Scientist: The target is a bacterial HTH arsR-type domain-containing protein: MTDEIKRGNAEGQFEKEQHLDEETLFVVSQTFKALSDPTRIRILNLLCTDEHSVNDIAEILDLSQSTVSHQLRFLKNLRLVKFRREGTTLYYSKDDDHIMNLLKQAIEHATHN

The starting antibody Fv, numbered sequentially along each chain, is: VH: EVQLVESGGGLVKPGGSLKLSCAASGFTSDYPLMSWVRQTPEKRLEWVATIGSYTGKTYYPDSVKGRFTISRDNAKNSLYLQMSSLRSEDTAMYYCARADYSSRHSSIFQYWGQGTSVTVSS VL: EIVLTQSPALMAASPGEKVTITCSVSLSVDTSRLFWYQQKSETSPKPWIYGASNLASGVPVRFSGSGSGTSYSLTISSMEAEDAATYYCQQRNNLRLTFGGGTKLEIK

Computed backbone of the complex, before any changes:
Amino acid sequence: MTDEIKRGNAEGQFEKEQHLDEETLFVVSQTFKALSDPTRIRILNLLCTDEHSVNDIAEILDLSQSTVSHQLRFLKNLRLVKFRREGTTLYYSKDDDHIMNLLKQAIEHATHN
Amino acid sequence: EVQLVESGGGLVKPGGSLKLSCAASGFTSDYPLMSWVRQTPEKRLEWVATIGSYTGKTYYPDSVKGRFTISRDNAKNSLYLQMSSLRSEDTAMYYCARADYSSRHSSIFQYWGQGTSVTVSS
Amino acid sequence: EIVLTQSPALMAASPGEKVTITCSVSLSVDTSRLFWYQQKSETSPKPWIYGASNLASGVPVRFSGSGSGTSYSLTISSMEAEDAATYYCQQRNNLRLTFGGGTKLEIK
Repeated sequence: MTDEIKRGNAEGQFEKEQHLDEETLFVVSQTFKALSDPTRIRILNLLCTDEHSVNDIAEILDLSQSTVSHQLRFLKNLRLVKFRREGTTLYYSKDDDHIMNLLKQAIEHATHN
Repeated sequence: EVQLVESGGGLVKPGGSLKLSCAASGFTSDYPLMSWVRQTPEKRLEWVATIGSYTGKTYYPDSVKGRFTISRDNAKNSLYLQMSSLRSEDTAMYYCARADYSSRHSSIFQYWGQGTSVTVSS
Repeated sequence: EIVLTQSPALMAASPGEKVTITCSVSLSVDTSRLFWYQQKSETSPKPWIYGASNLASGVPVRFSGSGSGTSYSLTISSMEAEDAATYYCQQRNNLRLTFGGGTKLEIK
């Protein structure tokens, strides 16, 4: 089963077409929509390297805690972030290394061009 | 190896101006929270200014608002406090303080410089 | 403005004694943003307790912190000579800070 994506071409194509069922296509589409928002990009970029609480993210990004909580809930529902509890505080971190690597590549592209 | 070093303190007359600097070295964190905190001769700690880690928004208590300006130069890893219209009650040791956003520390001011002394007298 | 009131302002304790220092806060604050610092003569403040109850790196386990809302405390289970210092509580709310007046703790 080597008829898909894990063999890459760096020029933005893998040589095989892959059949995408409707549920997979929907999830992929929603993931890119999540990545298109500047606030969510900033949150995900912070979570690439370390875990943070809502209050930390709000202070770093100069956002309201309610805005940050809303965005984290959205990202959690897409399985892009996860959390652990310590006392009364939730600490968020990245959940999906593949999407975080995609984000890193997009950032590197934007900063080198 | 991490270090904060304040400078620029001295003796100044009421109504005068002074600019403090804080040089940072050895730090690798991208989004520090930076503040100026002063200690009076009576040993009270008083917050003076904060600059936000990402946006650079500035915050001041009413006691110094309009007279003091915090700023930073990321290329030089330096923090500044421009003080004007100085009063005798501004006499204090001025500290530069830094917090890094780590889950282990909950953003406490982990790092403090040695301080620079400001005396405002006739 | 959020005011922090420490009690007592000055105290002394014998080696082995339990010490409790309090910090009363004029409005309820987030416990994650309640901090304690230790300061000895001729030195800058050191981080001591963060998030009201967590010991900073290198702080002896005889120290503990507790509290929520408007009432917080720092406790030393058994006083040692090296614990003689001034202790400050500090809160942060929307990047604005206030400090308590300090508690000077001396060894008898």

Colleague: All structures and binding outcomes here are computed, with no experiments behind them.

Scientist: VL R33 lies against target N55 and forms salt bridges with D56 and E59. What does R to D at position 33 do to binding?

Colleague: It sharply weakens predicted binding, leaving no reliable pose. Aspartate probably faces repulsion from the two acids that arginine pairs with.

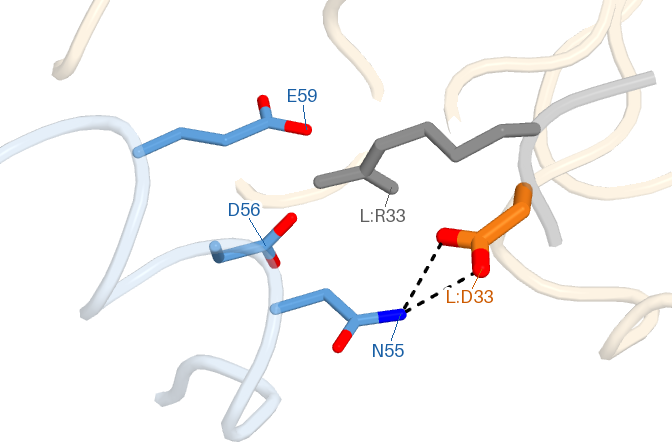
VL R to D at position 33 near target N55, D56 and E59, with the old side chain gray, the new orange and the target blue. In every panel, a dashed line is a polar contact in that particular model; the text follows the consensus of the predictions, so the two can differ.

Scientist: VH S107 grazes target D56. Does S to E at position 107 enhance binding?

Colleague: No, predicted binding falls steeply, and the placement becomes uncertain. A larger, negative side chain probably sits badly beside D56.

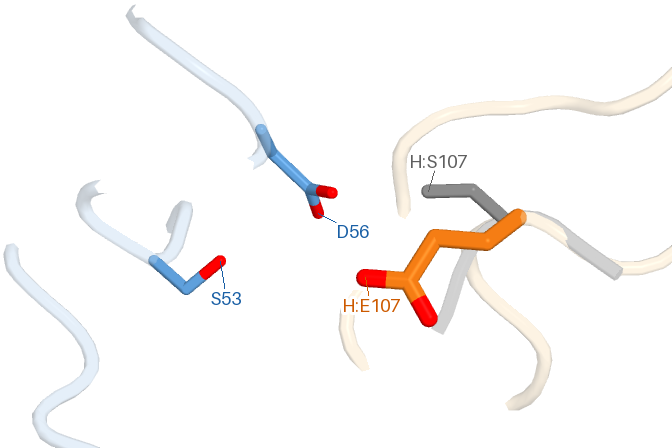
VH S to E at position 107, with target S53 and D56.

Scientist: VH P32 has no stable contact, and VL S32 brushes target N55. Should pairing VH P to Y at position 32 with VL S to N at position 32 be avoided?

Colleague: No, it boosts predicted binding and becomes the baseline. VL N32 reaches target T89, while VH Y32 still lacks a lasting contact. The added reach may help, but the swaps' contributions can't be separated here.

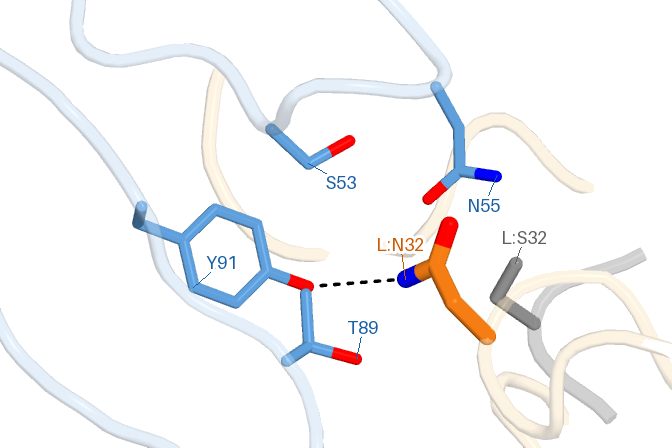
VL S to N at position 32, with target S53, N55, T89 and Y91.

Scientist: VH Y101 rests on target D56, E59 and I60, and hydrogen-bonds to E59. Is binding worse or better with Y to N at position 101?

Colleague: Much worse in the prediction, with no dependable pose. Asparagine can hydrogen-bond, but likely cannot cover this helix as the ring does.

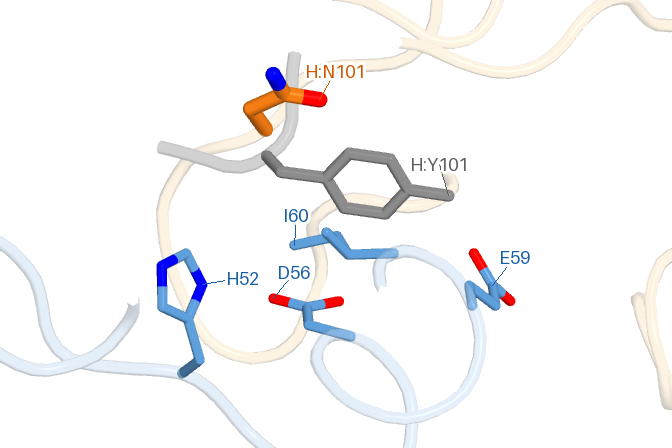
VH Y to N at position 101, overlaid on the earlier pose, with target H52, D56, E59 and I60.

Scientist: Back to VL R33, which touches target N55 and pairs with D56 and E59. Briefly, what is the expected effect of R to G at position 33?

Colleague: It is expected to diminish binding greatly. Glycine holds no contact, the binder shifts, and VL D30 loses its hydrogen bond to target N55. Since a neutral replacement also suffers, arginine itself seems to matter.

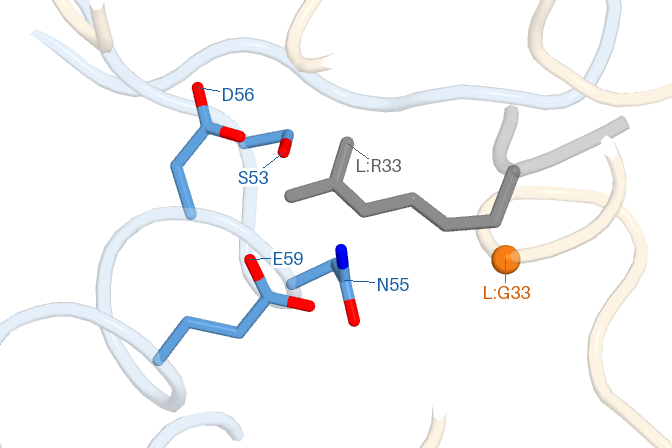
VL R to G at position 33, with target S53, N55, D56 and E59.

Scientist: VL D30 hydrogen-bonds to target N55. What does D to N at position 30 do?

Colleague: It weakens predicted binding severely. The pose moves, and N30 keeps no consistent contact. The shapes are similar, so the carboxylate may be the better partner for the target's amide.

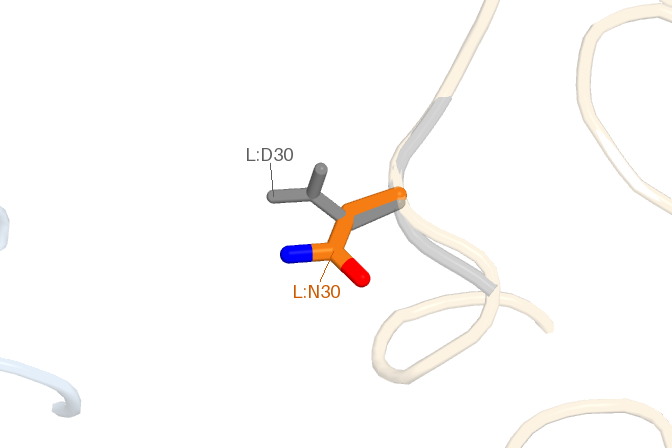
VL D to N at position 30, with the old binder overlaid on the new pose and no target residue close enough to draw.

Scientist: VH Y31 touches target L46 and I60, and VL R92 forms a salt bridge with E59. Does combining VH Y to F at position 31 with VL R to Y at position 92 enhance binding?

Colleague: No, it greatly reduces modelled binding, and no trustworthy pose emerges. Losing the positive charge beside E59 is a plausible cause, though the missing hydroxyl at VH 31 could also matter.

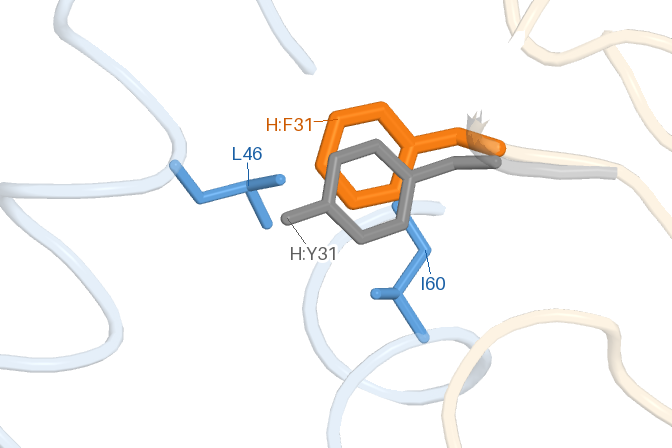
VH Y to F at position 31, overlaid on the earlier pose, with target L46 and I60.

Scientist: In VH, Y31 meets target L46 and I60, while S103 skims E51. Should Y to M at position 31 with S to H at position 103 be avoided?

Colleague: Yes, predicted binding drops. M31 retains both hydrophobic neighbors, and H103 settles against target E51 and Y91. These contacts don't explain the decline, and neither swap can be singled out.

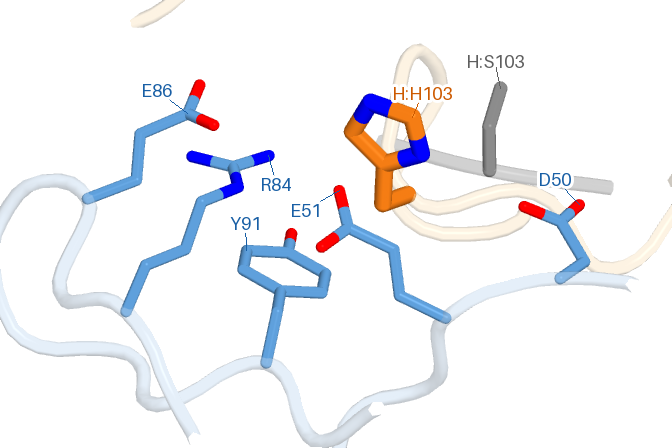
VH S to H at position 103, with target D50, E51, R84, E86 and Y91.

Scientist: VH S106 only just reaches target Y91. Is binding worse or better with S to R at position 106?

Colleague: Better, by prediction, and this mutant becomes the baseline. R106 forms salt bridges with target E51 and E86, and both lies against and hydrogen-bonds to Y91. These gains apparently outweigh the like charge of nearby target R84. VH Y54 also gains contact with target R42, and VH S103 a backbone hydrogen bond to D50.

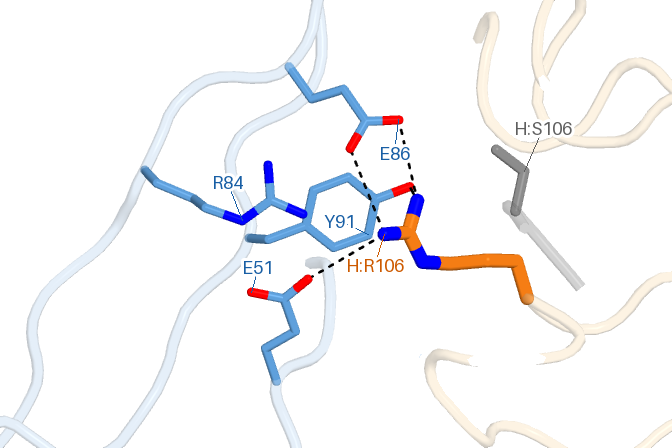
VH S to R at position 106, with target E51, R84, E86 and Y91.

Scientist: VH G52 has no persistent target contact. What is the expected effect of G to I at position 52?

Colleague: It is expected to enhance binding, so the baseline takes it on. I52 nestles against target I60, probably burying hydrophobic surface that glycine cannot. In VH, Y54 gains contact with I60, T55 moves from target D62 to L61, and K57 forms a salt bridge with D62. VL T31 and N32 lose hydrogen bonds to target T88 and T89, respectively.

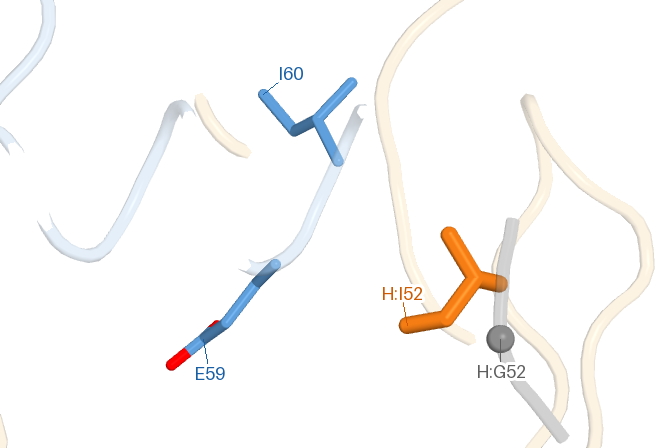
VH G to I at position 52, with target E59 and I60.

Scientist: VH S103 now hydrogen-bonds to target D50 and touches E51. What does S to K at position 103 do?

Colleague: Nothing notable; predicted binding holds steady, and the baseline keeps serine. Lysine preserves the backbone bond to D50 and the E51 contact, but loses the other D50 bond and approaches positive target R84. VL T31 regains its bond to target T88, so small gains and losses may cancel.

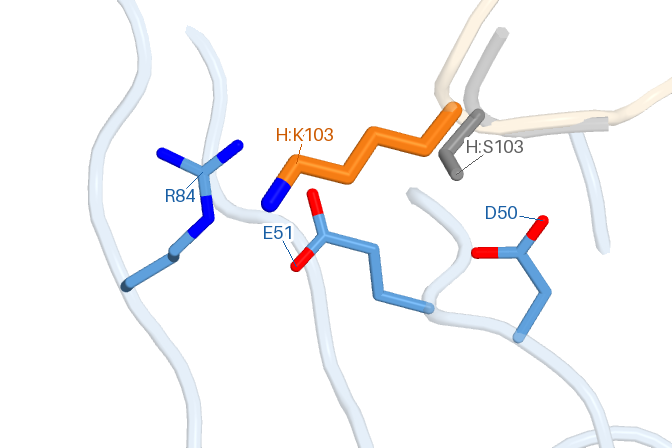
VH S to K at position 103, with target D50, E51 and R84.

Scientist: VL D30 still hydrogen-bonds to target N55. Does D to L at position 30 enhance binding?

Colleague: No, computed binding is far weaker. Leucine touches N55 but cannot hydrogen-bond through its side chain. Together with the asparagine mutant, this suggests a need for the carboxylate.

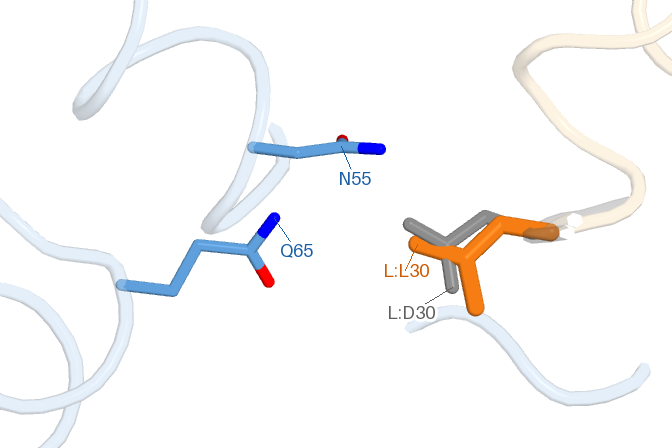
VL D to L at position 30, with target N55 and Q65.

Scientist: VH R106 engages target E86 and Y91, near R84. VL N32 hydrogen-bonds to target S53 and N55 and touches T89. Should VH R to S at position 106 with VL N to S at position 32 be avoided?

Colleague: Yes, predicted binding drops. VH S106 keeps a hydrogen bond to Y91 but has no salt bridge, and VL S32 merely brushes N55 and T89. VH S103 trades its bonds to target D50 for one to E51. The longer side chains likely reach more partners, although only R106 has shown a benefit alone.

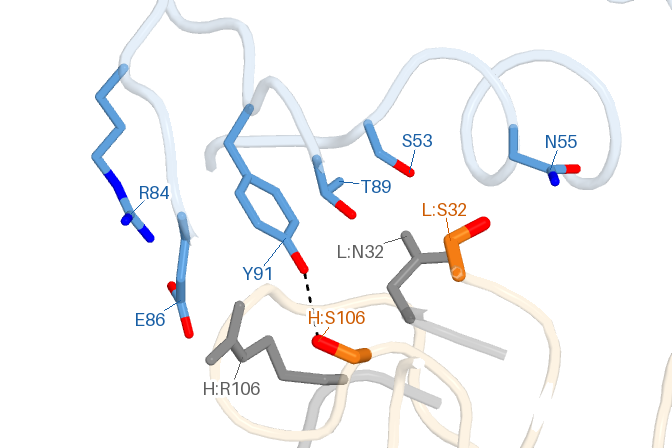
VH R to S at position 106 and VL N to S at position 32, with target S53, N55, R84, E86, T89 and Y91.

Scientist: VH T55 rests against target L61. Is binding worse or better with T to D at position 55?

Colleague: Worse, as modelled. Aspartate gives up L61 and sits near target D62, where repulsion is likely. Some VL contacts rearrange, without apparently making up for it.

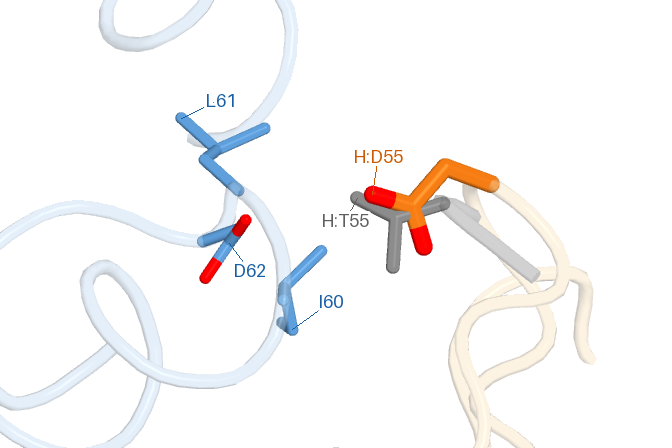
VH T to D at position 55, with target I60, L61 and D62.

Scientist: In VH, I52 touches target I60, while Y101 covers D56, E59 and I60 and hydrogen-bonds to H52 and E59. What is expected from I to A at position 52 with Y to V at position 101?

Colleague: A large loss of predicted binding, with no convincing pose. Both swaps shrink side chains around I60. Either could contribute, though the earlier asparagine mutant suggests that losing the tyrosine could suffice.

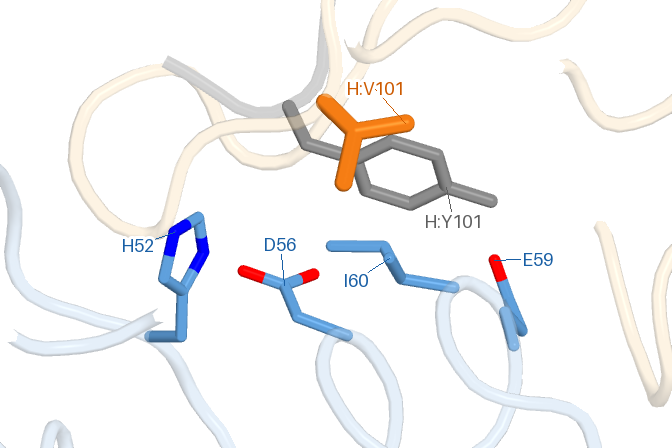
VH Y to V at position 101, overlaid on the earlier pose, with target H52, D56, E59 and I60.

Scientist: Which design comes out best overall?

Colleague: The baseline carrying VH Y32, I52 and R106 with VL N32. It has a confidently modelled interface and is predicted to bind far better than the start: VH: EVQLVESGGGLVKPGGSLKLSCAASGFTSDYYLMSWVRQTPEKRLEWVATIISYTGKTYYPDSVKGRFTISRDNAKNSLYLQMSSLRSEDTAMYYCARADYSSRHRSIFQYWGQGTSVTVSS VL: EIVLTQSPALMAASPGEKVTITCSVSLSVDTNRLFWYQQKSETSPKPWIYGASNLASGVPVRFSGSGSGTSYSLTISSMEAEDAATYYCQQRNNLRLTFGGGTKLEIK

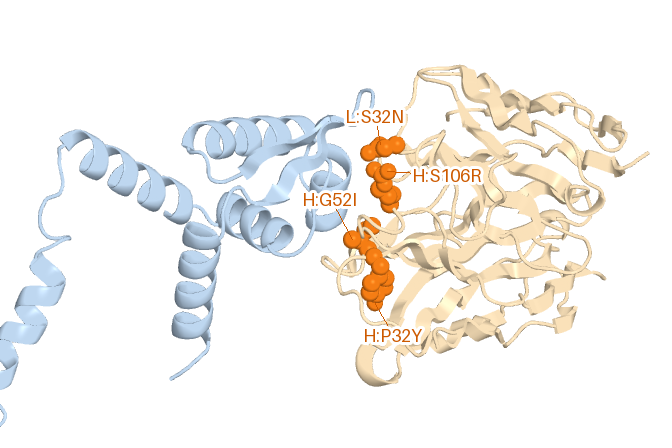
The final complex, with the target pale blue, the binder pale orange and side chains that differ from the start as orange spheres.

Scientist: What does this target want from a binder?

Colleague: The predictions favor positive charge facing its acids: VL R33 at D56 and E59, VL R92 at E59, VH R106 at E86 and VH K57 at D62. They favor aromatic or hydrophobic cover around target I60 from VH Y101 and I52, with VH Y31 and Y54 alongside. Target N55 suits polar partners, especially VL D30 and possibly VL N32, while VH 103 tolerates serine or lysine.

They argue against acids at VL 33, VH 55 or VH 107, against shrinking VH Y101, and against giving up VL R33 or D30.